User: How does this starting nanobody sit on its target, an LYR motif containing domain-containing protein from seed plants?

Target: MVKGLVWATAEDLARNRPAILSLYRQILRCLNSPKLPLTLAARLAKKGEARAIFLLASEERSLHNIADLMDAGEYTISLLQKGEVP

Nanobody: QVQLVESGGGLVQAGGSLRLSCAASGSISSFNRMGWYRQAPGKERELVAAITRLGFILYADSVKGRFTISRDNAKNTVYLQMNSLKPEDTAVYYCNFRPRSPDYGYGSGYDYWGKGTPVTVSS

Predicted starting complex, target first:
Amino acid sequence: MVKGLVWATAEDLARNRPAILSLYRQILRCLNSPKLPLTLAARLAKKGEARAIFLLASEERSLHNIADLMDAGEYTISLLQKGEVP
Amino acid sequence: QVQLVESGGGLVQAGGSLRLSCAASGSISSFNRMGWYRQAPGKERELVAAITRLGFILYADSVKGRFTISRDNAKNTVYLQMNSLKPEDTAVYYCNFRPRSPDYGYGSGYDYWGKGTPVTVSS
């Protein structure tokens, strides 16, 4: 297993912003699913939590750490699609 | 399980180009991250490039502008276009795929690795 630290430039972040926003939008879309066992209030609270996590994650400048956060988001989508709320 | 098969390596003169491919076969049909690592003799394996399902891309600084990673999700295949090759690019290149399934978890040790394809860039 190999690790490397790759610091994001402004160009790296700009190039990758559409993929990051796409993940965010997919998570919000999954949270709107009527299949989830959530009240309206709980659903809004989960959307606010997701927003806060993405805002905090926006401070990350290691491309490796950002890729790991993207993988964590993909895992969250897979749970939501199965009807599970993390 | 999953078998990863690299192709496209070989011997090339400095300034030349190669295109690496890595295809997954087996029971897993969806992957989050696909990437390329390389290991030169006497050195540690290092990241070259990676791409996620939604198109997040990272490159090692040493290859930015010269290498381009892409993927074909329908074929479960990742590609590495290597242009303007230098002798310093000589290494064995390994592909690495991370499954999408929640049963494998993120950030775990469940990545799949290819056997490697040697690339030699002569001066």

Advisor: It lies across the target's helices. Numbering each chain sequentially, the binder's CDR2 sets Phe56 against target Asn16, Ile20, Ile66, Ala67 and Met70. Binder Arg33, Arg53, Arg98 and Arg100 pair with the target's acidic Asp68, Asp71 and Glu74, while CDR3 reaches target Tyr75. All structures and binding changes here are computed by a model, not measured.

User: Round one swaps R33P, R53H and G55L into the binder. Better, worse or tie?

Advisor: Far worse, by prediction. Arg33's salt bridges to target Asp68 and Asp71 are sacrificed, as is Arg53's to Glu74. No reliable pose emerges, plausibly because proline and histidine cannot replace those charges.

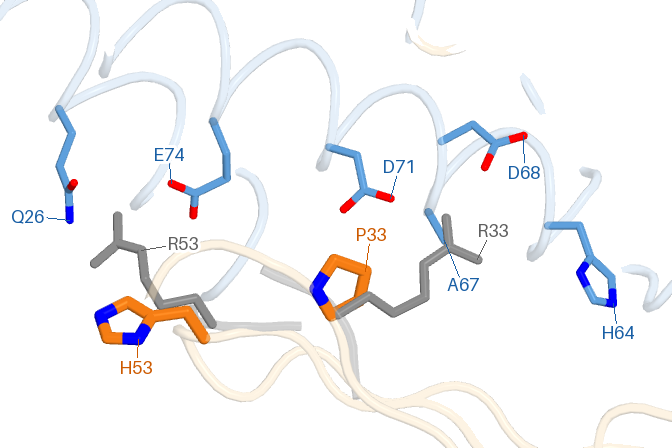
R33P and R53H overlaid on the earlier pose near target Asp68, Asp71 and Glu74, with old side chains gray, new ones orange and target residues blue. These views use one predicted model apiece and draw its polar contacts as dashes; the text goes by what most predictions agree on, which may be fewer bonds.

User: Which way does affinity move with R33S, G55Q and F56Y?

Advisor: Downward, in the model. Ser33 only grazes target His64, losing arginine's salt bridges. Tyr56 keeps much of the greasy patch but leaves target Ala67 as the binder shifts.

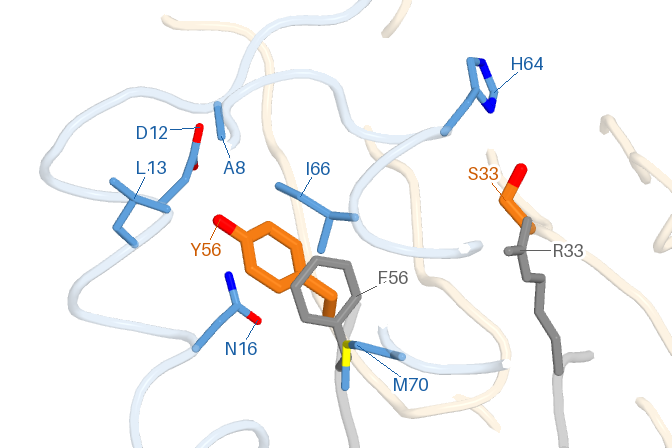
F56Y and R33S with target Asn16, His64, Ile66 and Met70.

User: How do F56T and P102I stack up against the current lead?

Advisor: Behind it, as predicted. The pose moves, Thr56 reaches only target Leu63, and Ile102 in CDR3 keeps target Ser78 but loses Tyr75. Threonine is probably too small to replace the ring.

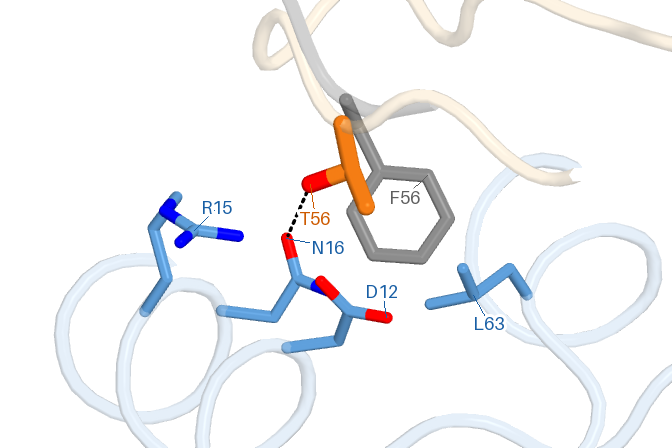
F56T near target Asn16 and Leu63, with the old binder overlaid on the new pose.

User: Do F56E and I57N compromise binding?

Advisor: Yes, severely, the model predicts, and it finds no convincing placement. Putting a charge against target Ile20 and Met70 is a likely cost. Ile57 bonded to target Asn16 through its backbone, so its side chain's role is less clear.

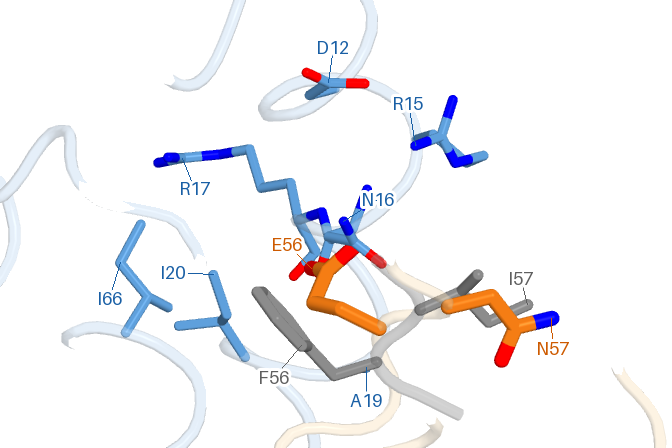
F56E and I57N overlaid on the earlier pose near target Asn16, Ile20 and Ile66.

User: True or false: R53H, G55T and I57L would outperform the current lead.

Advisor: False; predicted binding falls sharply, with no dependable pose. Arg53's links to target Gln26 and Glu74 are given up, and threonine may crowd the spot where Gly55 skims target Asn16 and Ala19.

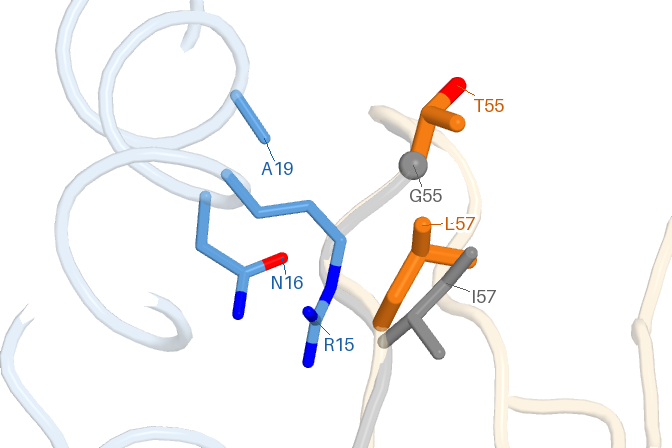
I57L and G55T with target Arg15, Asn16 and Ala19.

User: What is the verdict on F56Q with I57Y?

Advisor: Much worse in the prediction, and the docking is uncertain. Polar glutamine seems a poor match for Phe56's hydrophobic patch, though the bulkier Tyr57 could share the blame.

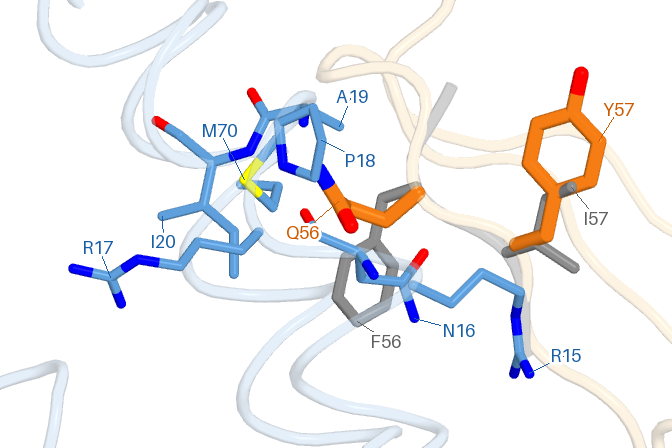
F56Q and I57Y overlaid on the earlier pose near target Asn16, Ile20 and Met70.

User: Where do L54S, L58N and Y106G take affinity?

Advisor: Nowhere much, by the model, so the start remains the current lead. Ser54 trades contact with target Ser22, Leu23 and Gln26 for hydrogen bonds to Glu74. Asn58 keeps target Leu63, while Gly106 gives up Asp71 and Tyr75. Gains and losses may cancel.

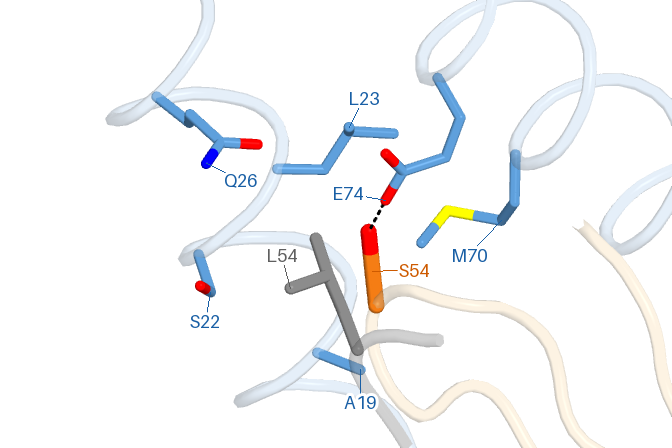
L54S with target Leu23, Gln26 and Glu74.

User: How do S30R and Y59Q compare?

Advisor: Ahead in predicted binding, so both carry forward. The contacts explain little: position 30 has no lasting contact either way, and Gln59 brushes target Val6 and Arg15 as tyrosine did. Binder Leu54 does gain target Ala19.

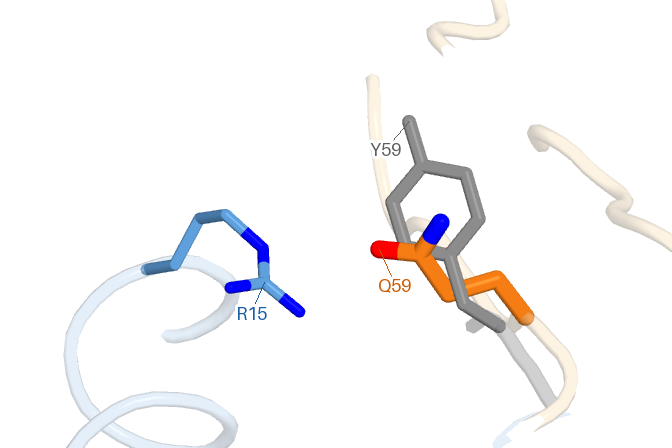
Y59Q beside target Arg15.

User: Do N32T, R33N and F56L set the current lead back?

Advisor: Yes, badly, with no trustworthy pose predicted. Binder Asn32 hydrogen-bonded to target Asp71, Arg33 paired with two acids, and Phe56 covered the hydrophobic patch. Any of these changes could matter.

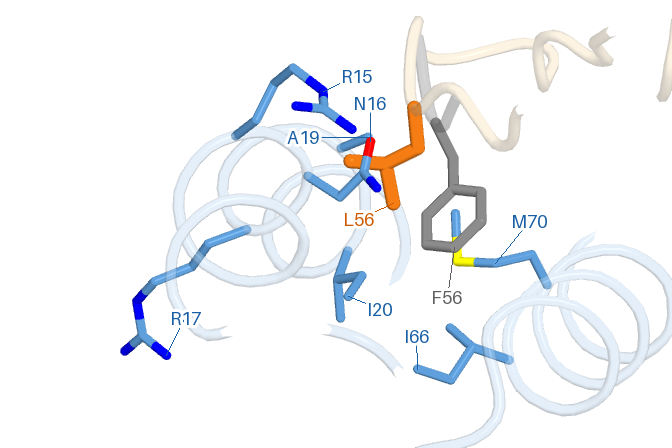
F56L overlaid on the earlier pose near target Ile20, Ile66 and Met70.

User: True or false: F56L with R100Y would beat the current lead.

Advisor: False; it is predicted to fall far short, without a settled pose. Leucine is hydrophobic but lacks the broad ring, and Tyr100 cannot form arginine's salt bridge to target Glu74.

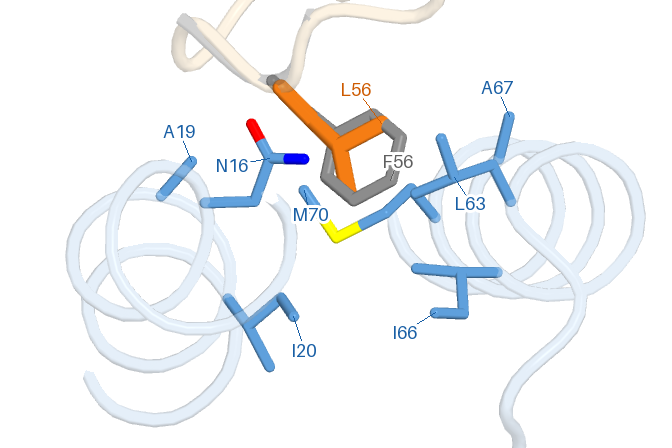
F56L with target Ile20, Ala67 and Met70.

User: Better, worse or tie for R100Y with S108Y?

Advisor: Worse, as modelled. Tyr100 leaves target Glu74 for Asp71, Ala72 and Tyr75, and Tyr108 adds hydrogen bonds to Asp68 and Asp71. But the binder shifts and its Asn32 and Arg33 lose hydrogen bonds, which may outweigh those gains.

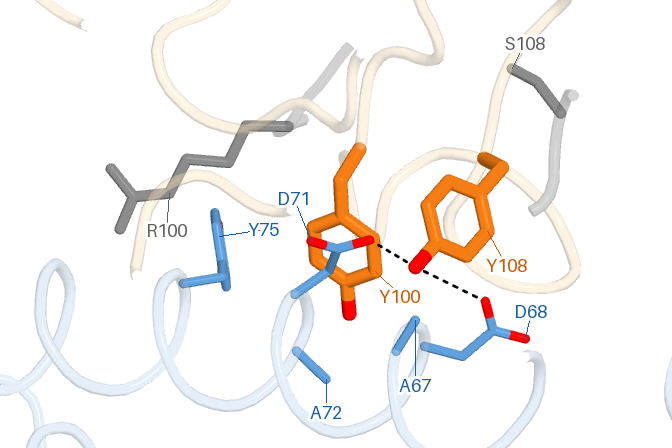
R100Y and S108Y near target Asp68, Asp71 and Tyr75, with the old binder overlaid on the new pose.

User: Which direction does affinity go with L58N and R98E?

Advisor: Steeply downward in the prediction, leaving no credible pose. Arg98 bridged target Asp68 and Asp71, which glutamate should repel. Asn58 appeared in an earlier tie, making the charge reversal the likelier cause.

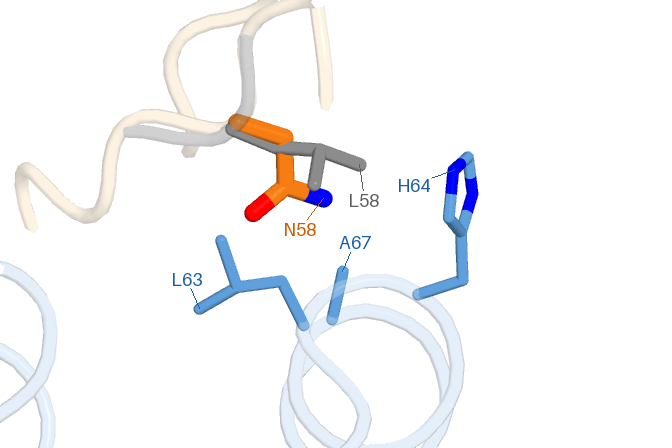
L58N overlaid on the earlier pose near target Leu63, His64 and Ala67.

User: Where do R33P and R53K rank?

Advisor: Behind the current lead, the model says. The binder docks differently, with Lys53 bridging target Asp71 and Glu74, and Pro33 against Leu63 and His64. Keeping a charge at 53 apparently does not make up for losing Arg33.

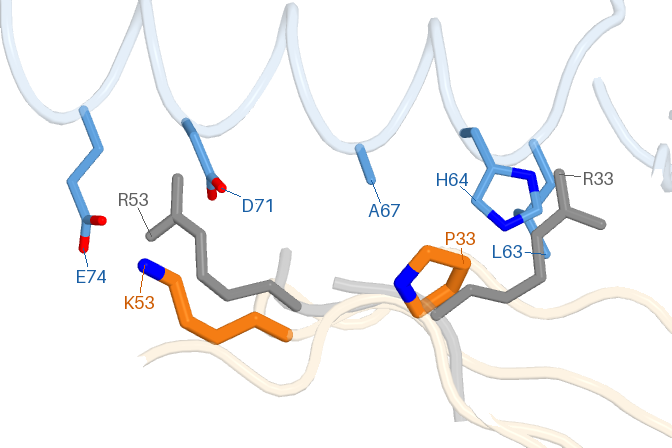
R33P and R53K near target His64, Asp71 and Glu74, with the old binder overlaid on the new pose.

User: Do L58D and R100Y compromise binding?

Advisor: No, they are a predicted improvement and join the current lead. Asp58 keeps leucine's contacts with target Leu63 and His64 and adds a hydrogen bond to His64. Tyr100 rests against target Glu74 and Ser78, so the old salt bridge looks dispensable here. Tyr100 also appeared in losing rounds, so its companions seem to matter.

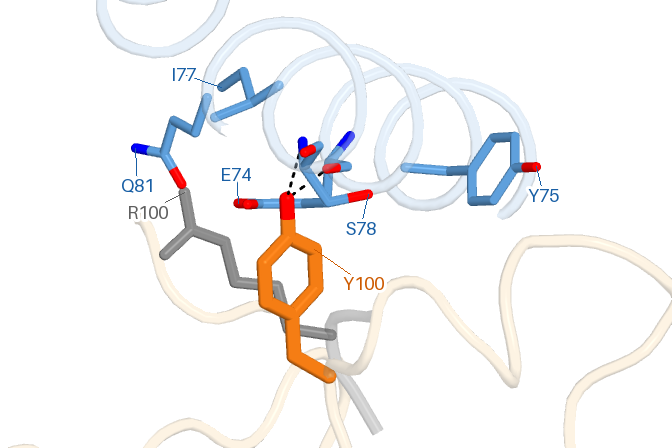
R100Y with target Glu74, Tyr75 and Ser78.

User: True or false: F31E, S108D and Y110E would come out on top.

Advisor: False; they are expected to underperform. Glu31 in CDR1 newly meets target Glu74, Tyr75 and Ser78, but binder Asn32 and Arg53 lose hydrogen bonds. Asp108 and Glu110 make no stable contact, and so much negative charge may suit this acidic face poorly.

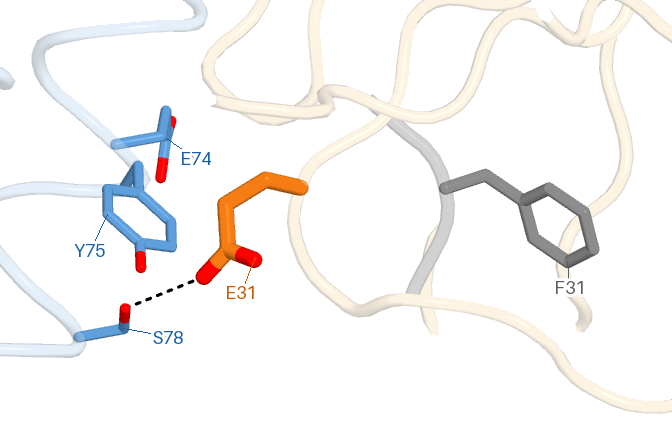
F31E near target Glu74, Tyr75 and Ser78, with the old binder overlaid on the new pose.

User: How would you tag T52Y, D58L and G105D?

Advisor: Far worse, by prediction. Tyr52 presses against target Ala67 and Asp71, perhaps crowding out binder Arg33, which loses both salt bridges. Leu58 forfeits the hydrogen bond to target His64, and Asp105 finds no partner.

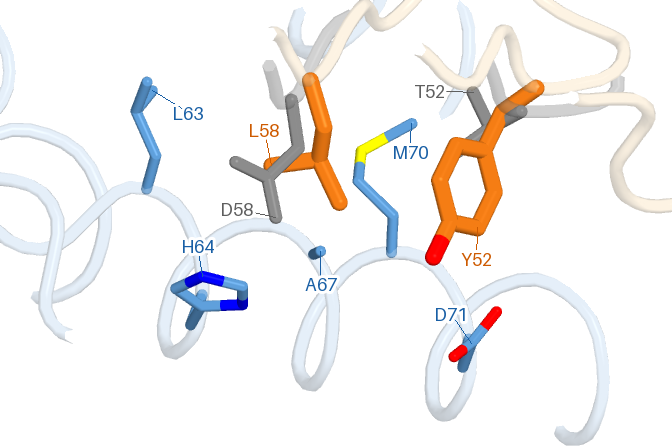
D58L and T52Y with target His64, Ala67 and Asp71.

User: Which way do F31E, P99I and Y106P move affinity?

Advisor: Upward in the model, so all three are kept. Glu31 lies against target Tyr75 and Ser78, Pro106 keeps Asp68 while trading Asp71 and Ala72 for Leu69, and Ile99 stays off the target. Binder Asn32 and Arg53 again lose hydrogen bonds, but Thr52 and the backbones of Arg53 and Leu54 now bond to target Glu74. That network may explain the gain, though no single swap can be credited.

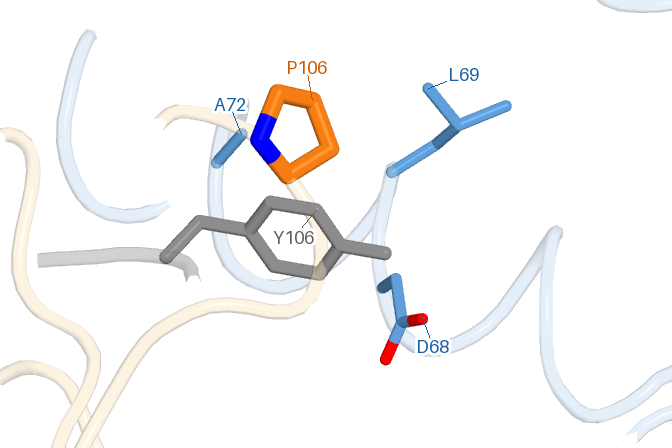
Y106P near target Asp68, Leu69 and Ala72, with the old binder overlaid on the new pose.

User: How do Y104D and G109D measure up?

Advisor: Roughly level in predicted binding, so neither is kept. Both CDR3 positions were off the target. Asp104 stays away, while Asp109 approaches the like-charged target Asp68 and binder Pro106 loses its contacts, at little apparent cost.

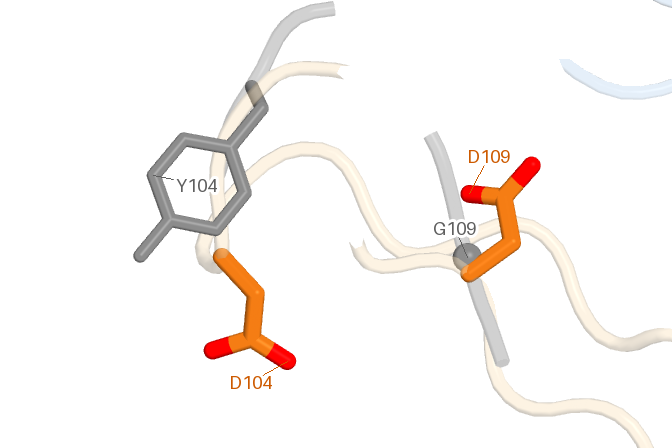
G109D and Y104D, with no target residue close enough to draw.

User: Which design is best overall?

Advisor: The one carrying S30R, F31E, L58D, Y59Q, P99I, R100Y and Y106P. It is predicted to bind far better than the start, with moderate confidence in the interface.

Its sequence: QVQLVESGGGLVQAGGSLRLSCAASGSISRENRMGWYRQAPGKERELVAAITRLGFIDQADSVKGRFTISRDNAKNTVYLQMNSLKPEDTAVYYCNFRIYSPDYGPGSGYDYWGKGTPVTVSS

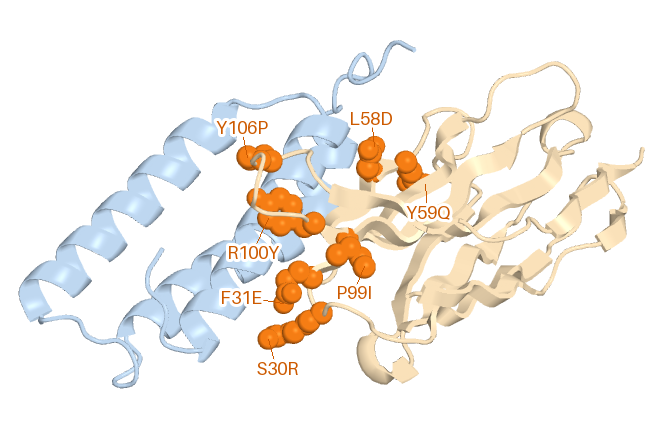
The final complex, with the target pale blue, the binder pale orange and changed side chains as orange spheres.

User: What does this target want from a binder?

Advisor: The predictions favor phenylalanine at binder position 56, against target Ile20, Ile66, Ala67 and Met70, and arginine at 33, paired with target Asp68 and Asp71. Every variant replacing either loses, though always alongside other swaps.

Around them, the favored design offers target Glu74 hydrogen bonds from a small Thr52 and the neighboring backbone, gives His64 a polar partner in Asp58, and covers Tyr75 with Glu31, Tyr100 and Pro102. The predictions argue against bulk at binder position 52, histidine at 53, replacing Gly55, an acid at 98, and new contacts that come at the expense of Arg33's salt bridges.